The binder covered a mostly helical surface of an ANTAR domain-containing protein from Streptomyces, where a patch of nonpolar side chains lay alongside an aspartate, a glutamine and an arginine. All the complexes described here were modelled, and every binding outcome was predicted from those models rather than measured.

Target sequence: MEERAAGLVEVLQGENAQLHEAMRSHAVVDQAIGVVLAVGQLTPERGWDVLREVSQRTNIKLRHVAELIIDWARTGKLCTDVRTELERQLAQYTQSPHSKA

Starting sequence of the 93-residue minibinder: MEEELDEFLRLNTEYLLRLDNAESPEEAEKLLKDFAPIFIYYFNLAIKDLEEAGDDAEKIQKAKGAQILIKGGFIYFYYRVLRFIEEMKAANS

Co-folded model of the target and the binder:
């Protein structure tokens, strides 16, 4: 009883830590969308589309693109391939002068 | 500013997770009400850092980057709350 209960608690604590790590990974993409919205004055749907298109066109995993964009906000540095595609995608949407909600 | 920005990003993550687990529009509205002063506090810190940066290019870049991350985090959270409330109303009609 006590040994099984201790083992179950340890498993649940392990699963909880993995769940929190997965949630934090998802939050990285959400935060990158926030950067894109703030920089491009876009709606959330358009911000998501920008991230997806950058990921697809550069063949870089979406989470990694998100990490690069967050790092770009912090440092001003972004590798040329990603920066070029991000700017192309933003220009496509910023020709619409207002999308603020 | 690095430590404060990291704390804001952690809180932003926490509030997004709590929103994902919210069970009512009232709960989502309370999360927004609670997060707004957190955003204001950290955004004002980033504004102060920019004002104090003078002509130091590195400090200017870091303060501007913090403003973008803090502003973007709040804007996205705000849209997520609005979408959550709208979806809950549609499910209950």
């Amino acid at each position: 009883m006590e040994e099984r209960a201790a083992g179950l608690v340890e498993v649940l604590q392990g699963e909880n830590a993995q769940l929190h790590e997965a949630m934090r990974s998802h939050a990285v993409v959400d935060q990158a969308i926030g950067v894109v919205l703030a920089v491009g004055q876009l709606t959330p749907e358009r911000g998501w589309d920008v991230l997806r298109e950058v990921s697809q066109r550069t063949n870089i995993k979406l989470r990694h693109v998100a990490e690069l964009i967050i790092d770009w906000a912090r440092t001003g540095k972004l590798c040329t391939d990603v920066r070029t595609e991000l700017e192309r995608q933003l220009a496509q949407y910023t020709q619409s002068p207002h999308s603020k909600a | 500013m690095e430590e404060e920005l990291d704390e804001f990003l952690r809180l932003n993550t926490e509030y997004l997770l709590r929103l994902d687990n919210a069970e009512s529009p009232e709960e989502a509205e309370k999360l927004l009400k609670d997060f707004a002063p957190i955003f204001i506090y950290y955004f004002n810190l980033a504004i102060k850092d920019l004002e104090e940066a003078g002509d130091d290019a590195e400090k200017i870049q870091k303060a501007k980057g913090a403003q973008i991350l803090i502003k973007g985090g709040f804007i996205y959270f705000y849209y997520r709350v609005l979408r959550f409330i709208e979806e809950m109303k549609a499910a209950n009609s």

Two binder helices formed the interface. On helix 1, Glu2 and Asp6 made salt bridges with target Arg74, and Leu5 rested against it. The binder's Leu9 backbone and Thr13 hydrogen-bonded to target Gln31, while Leu17 met target Met23. On helix 3, Gln61 lay against target Thr75 and Gly76, and Ile68 and Leu69 between them covered target Val35, Val39, Ile70 and Ala73. Further along, binder Tyr76 and Arg80 engaged target Asp30, and Tyr79 sat on target Pro44.

In round 1, it was Asp20 to Asn that was evaluated, and the result was predicted to bind about as tightly as the start. Neither side chain held a steady target contact from this helix 1 position, which may be why removing the charge mattered little, although the pose shifted. The starting sequence remained the working design.

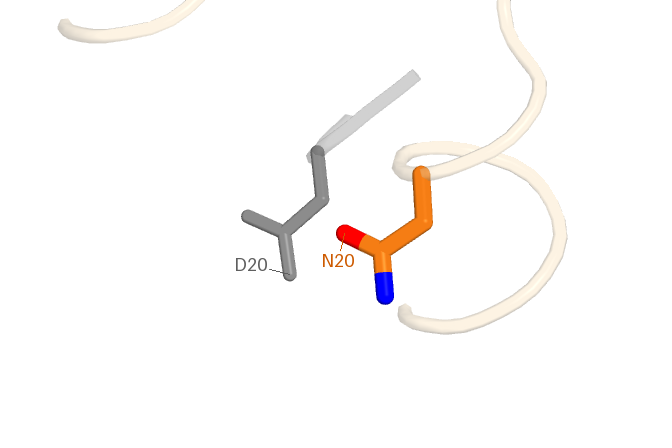
Binder Asp20 to Asn, with the old side chain gray and the new one orange; target residues, blue in close-ups, were too distant to draw here. Dashes in these pictures mark polar contacts in a single prediction; the discussion ignores those that don't recur across predictions.

In round 2, there was reason to expect that Asp6 to Glu, Thr13 to Glu and Leu17 to Ile together made binding weaker. The original residues had met target Arg74, Ala27, Gln31 and Met23, and the variant could not be placed reliably. A long, charged glutamate may have fitted poorly in the threonine's place beside target Ala27, but no single mutation could be blamed. None was kept.

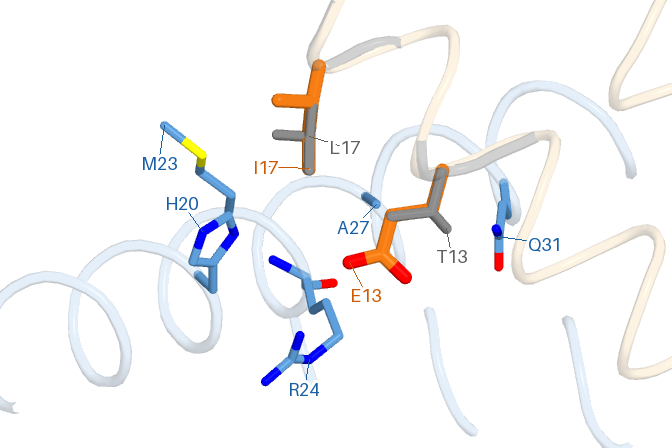
Thr13 to Glu and Leu17 to Ile, overlaid on the earlier pose near target Met23, Ala27 and Gln31.

With Tyr79 to Ile applied in round 3, predicted binding was reduced. The tyrosine had rested on target Pro44, whereas the variant had no dependable pose and was dropped. Flat aromatic rings often stack well on proline, and a branched aliphatic side chain probably made a poor substitute.

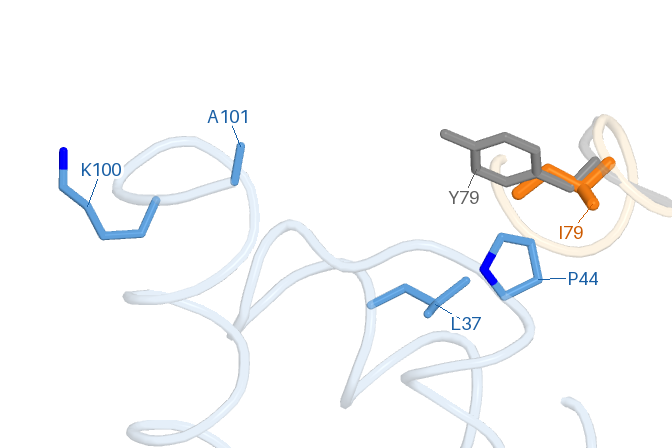
Tyr79 to Ile beside target Leu37 and Pro44.

After Leu5 to Tyr, Gln61 to Arg and Tyr79 to Phe in round 4, modelled binding deteriorated. The old residues had touched target Arg74, Thr75, Gly76 and Pro44; the new contacts were uncertain. Phenylalanine preserved a ring, so the trouble could have been its missing hydroxyl, the bulk of binder Tyr5, or a new positive charge near target Arg74. The set was discarded.

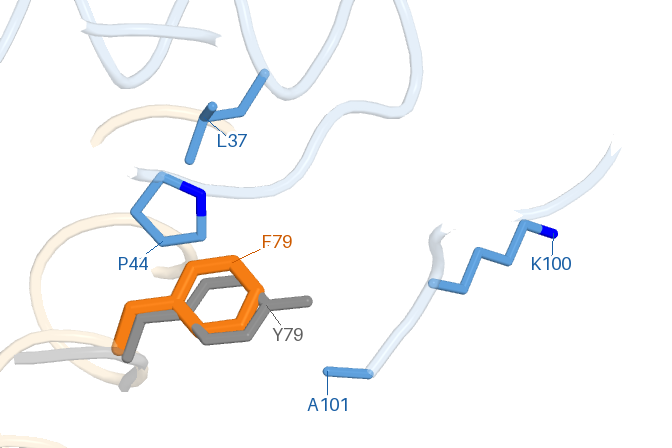
Tyr79 to Phe, overlaid on the earlier pose near target Leu37 and Pro44.

Round 5's Leu17 to Ile, Gly65 to Phe and Tyr79 to Val were worth a look, because they impaired predicted binding. No trustworthy pose emerged. Binder Gly65 had grazed target Ala73, perhaps leaving no room for a phenyl ring, while valine again removed the ring from target Pro44. The contact with target Met23 could also have suffered. The working design stayed unchanged.

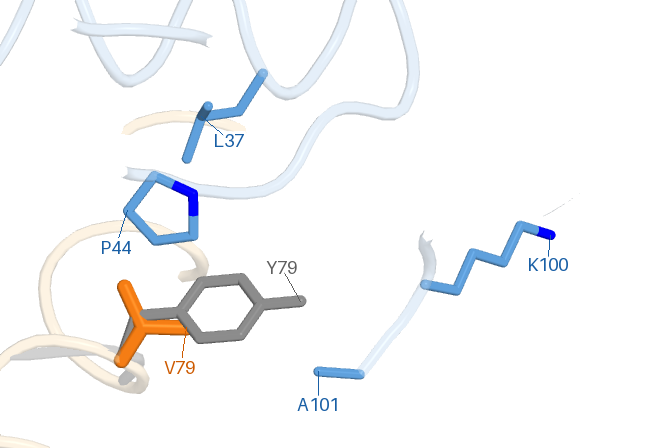
Tyr79 to Val, overlaid on the earlier pose near target Leu37 and Pro44.

Round 6 evaluated Ala36 to Thr, Phe74 to Tyr and Tyr79 to His, and the result was predicted to be a far tighter binder. Binder positions 36, in helix 2, and 74, in helix 3, had no lasting target contact before or after. His79 kept a smaller, more polar ring on target Pro44, and binder Leu16 gained contact with target Asp30. The histidine was a tempting explanation, but its effect was not isolated. All three mutations entered the working design.

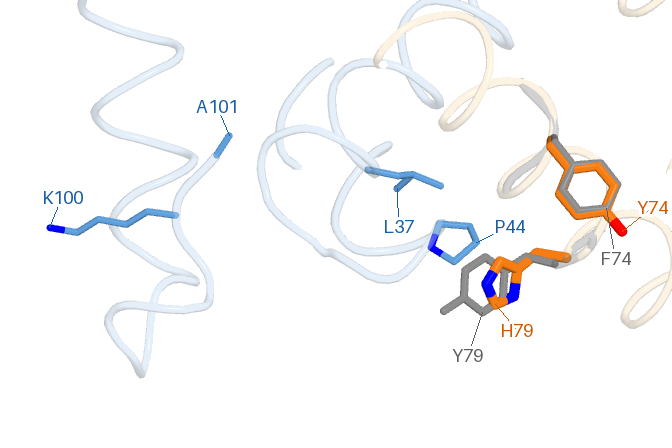
Tyr79 to His and Phe74 to Tyr, with target Leu37 and Pro44.

In round 7, Asn12 to Phe, Lys62 to Gln and Ile75 to Leu were expected to make binding neither stronger nor weaker. Binder Asn12 had only brushed target Gln31, whereas Phe12 lay against both it and Asp30. The other two positions stayed marginal. Meanwhile, binder Leu9 and Thr13 lost their hydrogen bonds to target Gln31, and Arg80 lost its salt bridge to target Asp30. Added packing may have offset lost polar contacts, and the mutations were left behind.

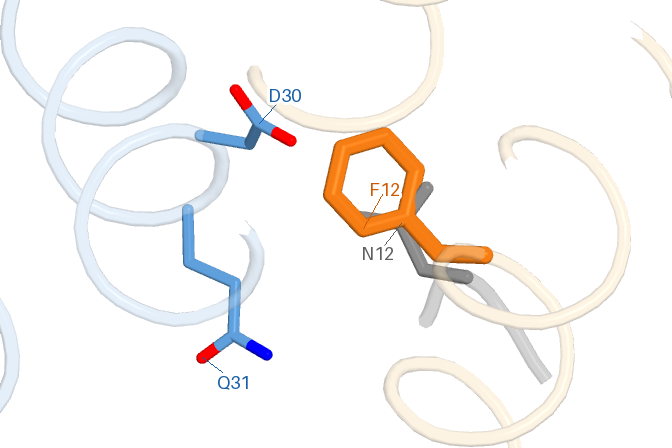
Asn12 to Phe beside target Asp30 and Gln31.

With Leu9 to Lys, Gln61 to Asn and Lys71 to Gln applied in round 8, computed binding was greatly reduced. In the working design, Gln61 hydrogen-bonded to the backbone of target Ala73, and the shorter asparagine might not have reached. Lysine also put a charge where binder Leu9 had met target Gln31, while binder Lys71 had had no regular partner. Without a reliable pose these remained guesses, and nothing was retained.

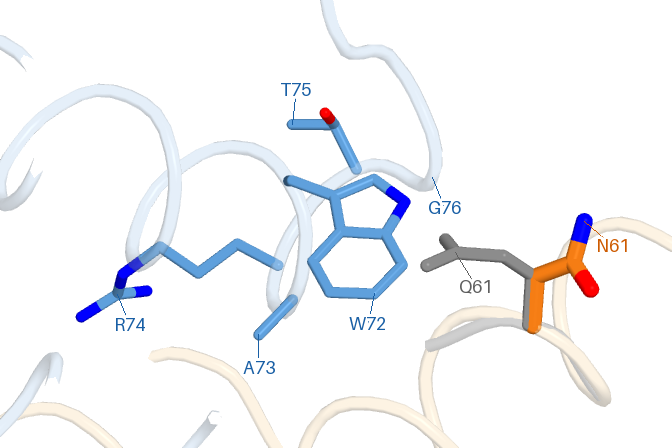
Gln61 to Asn, overlaid on the earlier pose near target Ala73, Thr75 and Gly76.

After Ile85 to Val in round 9, predicted binding improved. This helix 3 residue lost one carbon and had no persistent target contact in either form, so the contacts did not explain the gain. Val85 was carried forward.

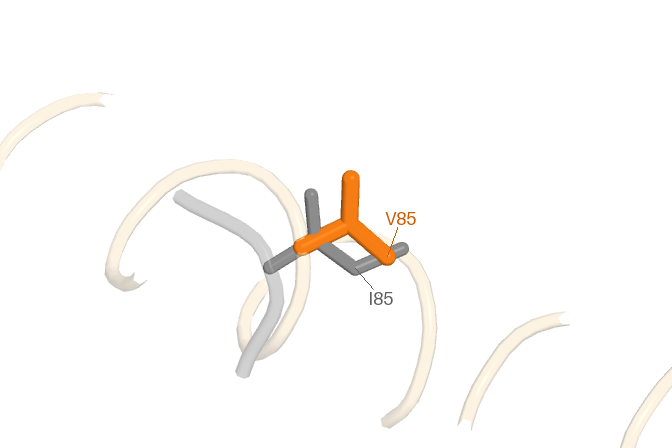
Ile85 to Val, with no target residue near enough to show.

Leu16 to Val, Ala28 to Gly and Ala57 to Pro merited a look in round 10, because they weakened modelled binding. Binder residue 16 skimmed target Asp30 in both forms, and the other two stayed off the interface. Nevertheless, binder Arg80 lost its salt bridge, and Leu9 exchanged its hydrogen bond to target Gln31 for simple packing. Glycine and proline generally suit helices less well than alanine, so helices 2 and 3 may have been disturbed. The set was not adopted.

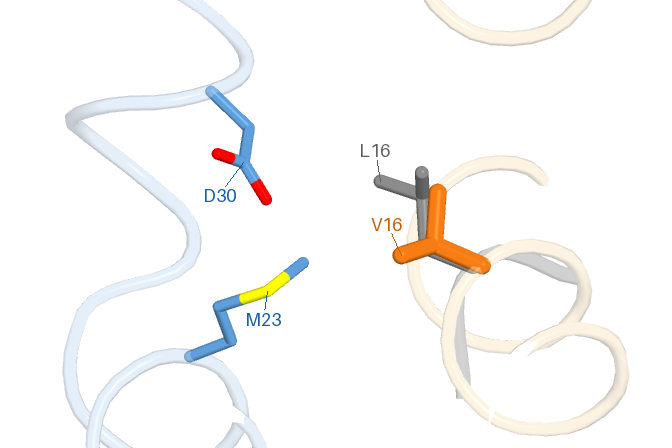
Leu16 to Val near target Met23 and Asp30, with the old binder overlaid on the new pose.

In round 11, it was Thr13 to Asn that was tested, giving a predicted looser binder than the working design. Asparagine still hydrogen-bonded to target Gln31 but gave up the contact with target Ala27. The binder's Leu9 hydrogen bond and Arg80 salt bridge also disappeared. Threonine, with both a hydroxyl and a methyl group, seemed better matched to this partly polar, partly nonpolar spot, and it stayed.

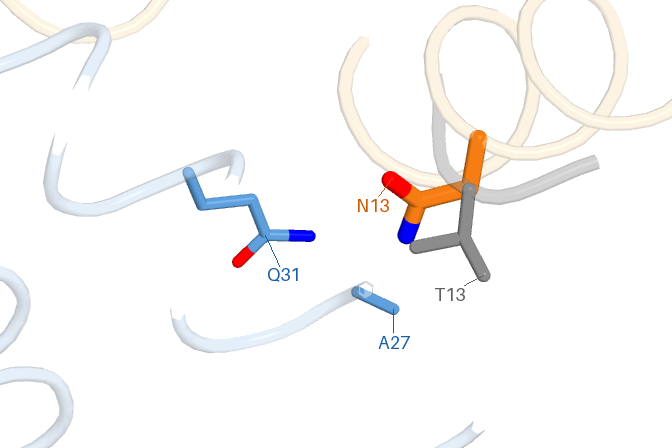
Thr13 to Asn beside target Ala27 and Gln31.

In round 12, there was reason to expect that Asn12 to Phe alone made binding much weaker. The ring again lay on target Asp30 and Gln31, and no other contact was lost to account for the drop. Possibly it shielded these polar groups from water without offering hydrogen bonds. Its tolerance in round 7 might have depended on the accompanying mutations or the earlier background. Binder Asn12 was retained.

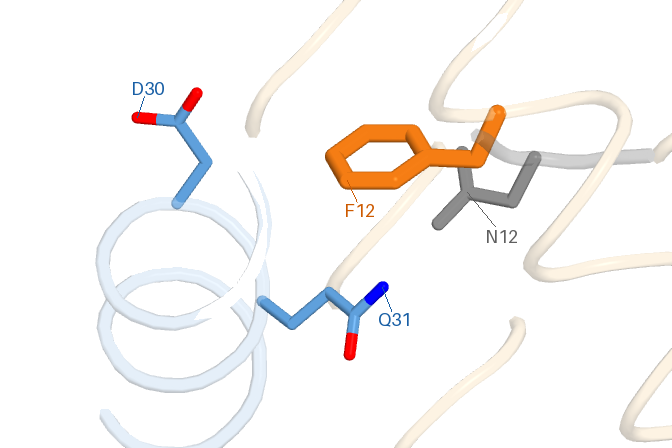
The single mutation Asn12 to Phe, with target Asp30 and Gln31.

With Asp34 to Glu applied in round 13, predicted binding was maintained. This helix 2 residue kept its charge and engaged the target in neither form, consistent with a neutral result. The working design kept its aspartate.

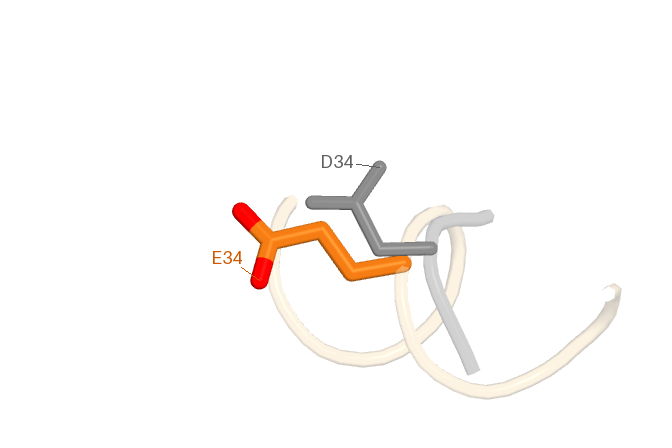
Asp34 to Glu, with no target residue within drawing distance.

After Asn12 to Arg in round 14, computed binding deteriorated sharply. Arginine might have seemed a natural partner for target Asp30, yet the light touch of asparagine on target Gln31 gave way to a complex with no settled pose. Taken with phenylalanine, this suggested that large side chains were hard to accommodate here. The mutation was dropped.

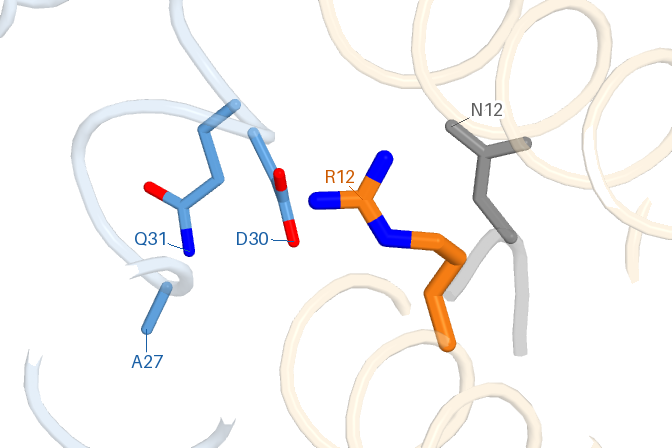
Asn12 to Arg near target Ala27, Asp30 and Gln31.

Round 15's Asp6 to Trp, Gln61 to Tyr and Tyr76 to Phe deserved attention, because they severely impaired predicted binding. They removed an acid paired with target Arg74, an amide bonded to the backbone of target Ala73, and a hydroxyl from a residue bonded to target Asp30. Losing several polar contacts at once was a plausible cause, as was the added bulk, but the variant's placement was too uncertain to tell. It was set aside.

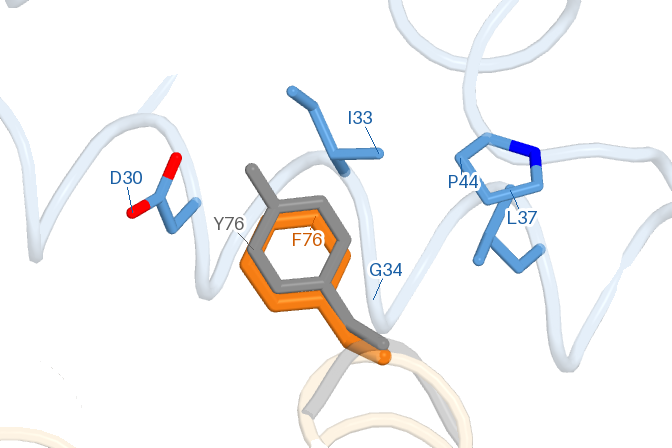
Tyr76 to Phe, overlaid on the earlier pose near target Asp30, Ile33 and Leu37.

Round 16 evaluated Ala28 to Gly, Ala57 to Pro and His79 to Leu, and the result was predicted to bind far more loosely. Leucine still touched target Pro44, and the other two positions remained outside the interface. The drop exceeded that of round 10, which shared the glycine and proline. This fitted a preference for a ring at binder position 79, although the two variants also differed at position 16. None of the three was kept.

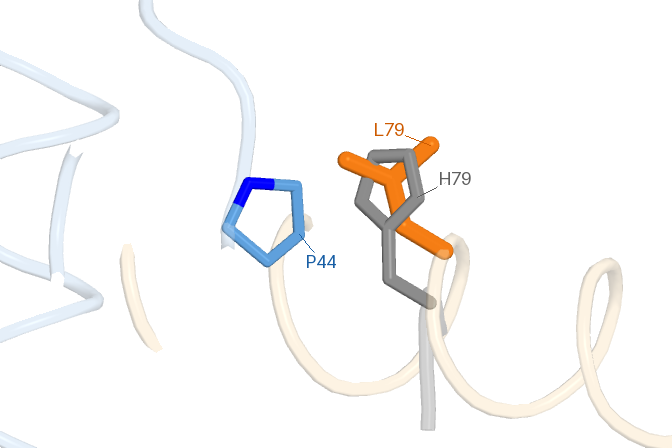
His79 to Leu beside target Pro44.

In round 17, Ser93 to Gln was expected to leave binding neither stronger nor weaker. The residue sat in a loop at the binder's C-terminus, with no stable target contact either way, and the serine stayed.

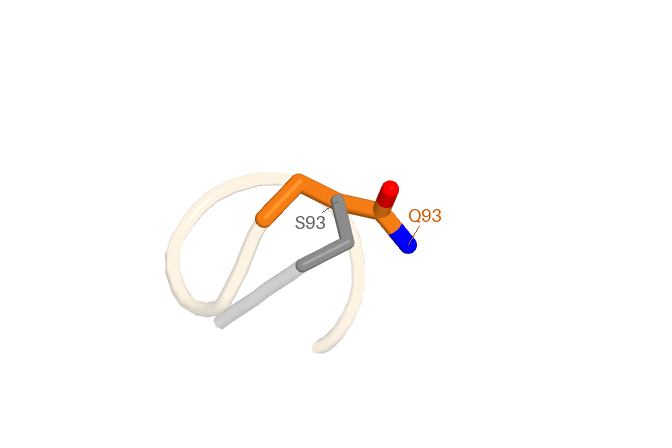
Ser93 to Gln, with the old binder overlaid on the new pose and no target residue close enough to draw.

With Leu16 to Val applied alone in round 18, predicted binding was enhanced. Leucine had only grazed target Asp30, whereas the shorter valine settled against target Ala27, a small nonpolar partner. Binder Leu9 added packing against target Gln31 and Arg80 gained a hydrogen bond to target His26, although Tyr76 lost its own to target Asp30. Val16 joined the working design. The loss in round 10 therefore probably involved binder Gly28, Pro57 or both.

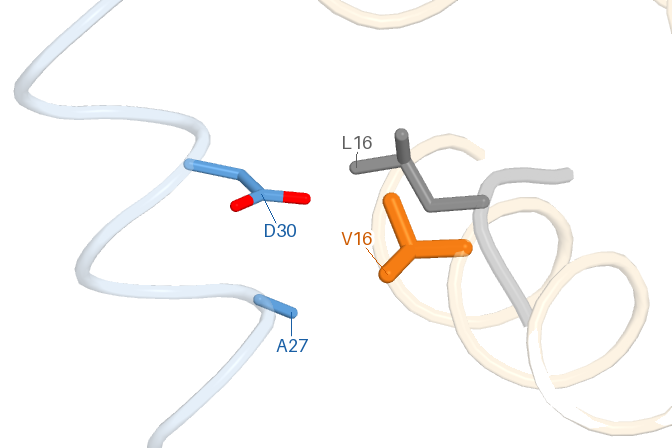
Leu16 to Val beside target Ala27 and Asp30.

This was the best design overall, with a confidently modelled interface and far better predicted binding than the start. It carried Leu16 to Val, Ala36 to Thr, Phe74 to Tyr, Tyr79 to His and Ile85 to Val.

Final sequence: MEEELDEFLRLNTEYVLRLDNAESPEEAEKLLKDFTPIFIYYFNLAIKDLEEAGDDAEKIQKAKGAQILIKGGYIYFYHRVLRFVEEMKAANS

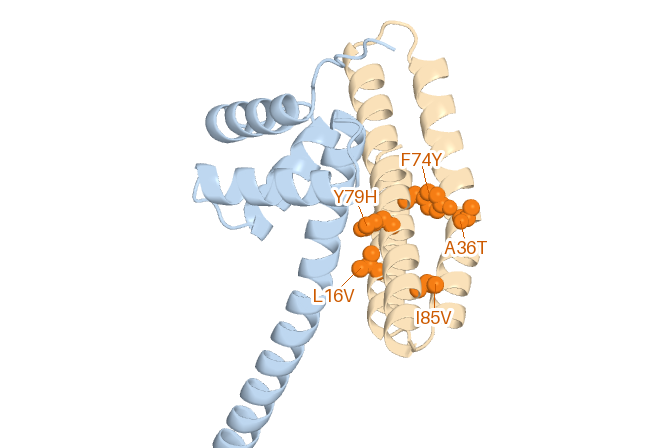
The whole final complex, with the target pale blue, the binder pale orange and the side chains that differ from the start as orange spheres.

The predictions favored a binder that combined nonpolar cover with well-placed polar partners. On helix 3, Ile68 and Leu69 covered the patch around target Val35, though neither was varied, and Ile75 and Tyr76 met target Leu37. The binder's Gln61 bonded to the backbone of target Ala73 and Arg74, its Arg80 paired with target Asp30 and His26, and its His79 set a small ring on target Pro44. On helix 1, the favored design kept acids at positions 2 and 6 and a leucine at 5 for target Arg74, with the Leu9 backbone and Thr13 bonding to target Gln31. Compact Thr13 and Val16 fitted against target Ala27, Leu17 covered target Met23, and Asp20 hydrogen-bonded to target His26.

The predictions generally disfavored large side chains at binder position 12, asparagine at 13 and aliphatic residues at 79. Less directly, since the evidence came from combined mutations, they argued against putting glycine at 28 and proline at 57, or replacing several polar contacts with aromatic bulk.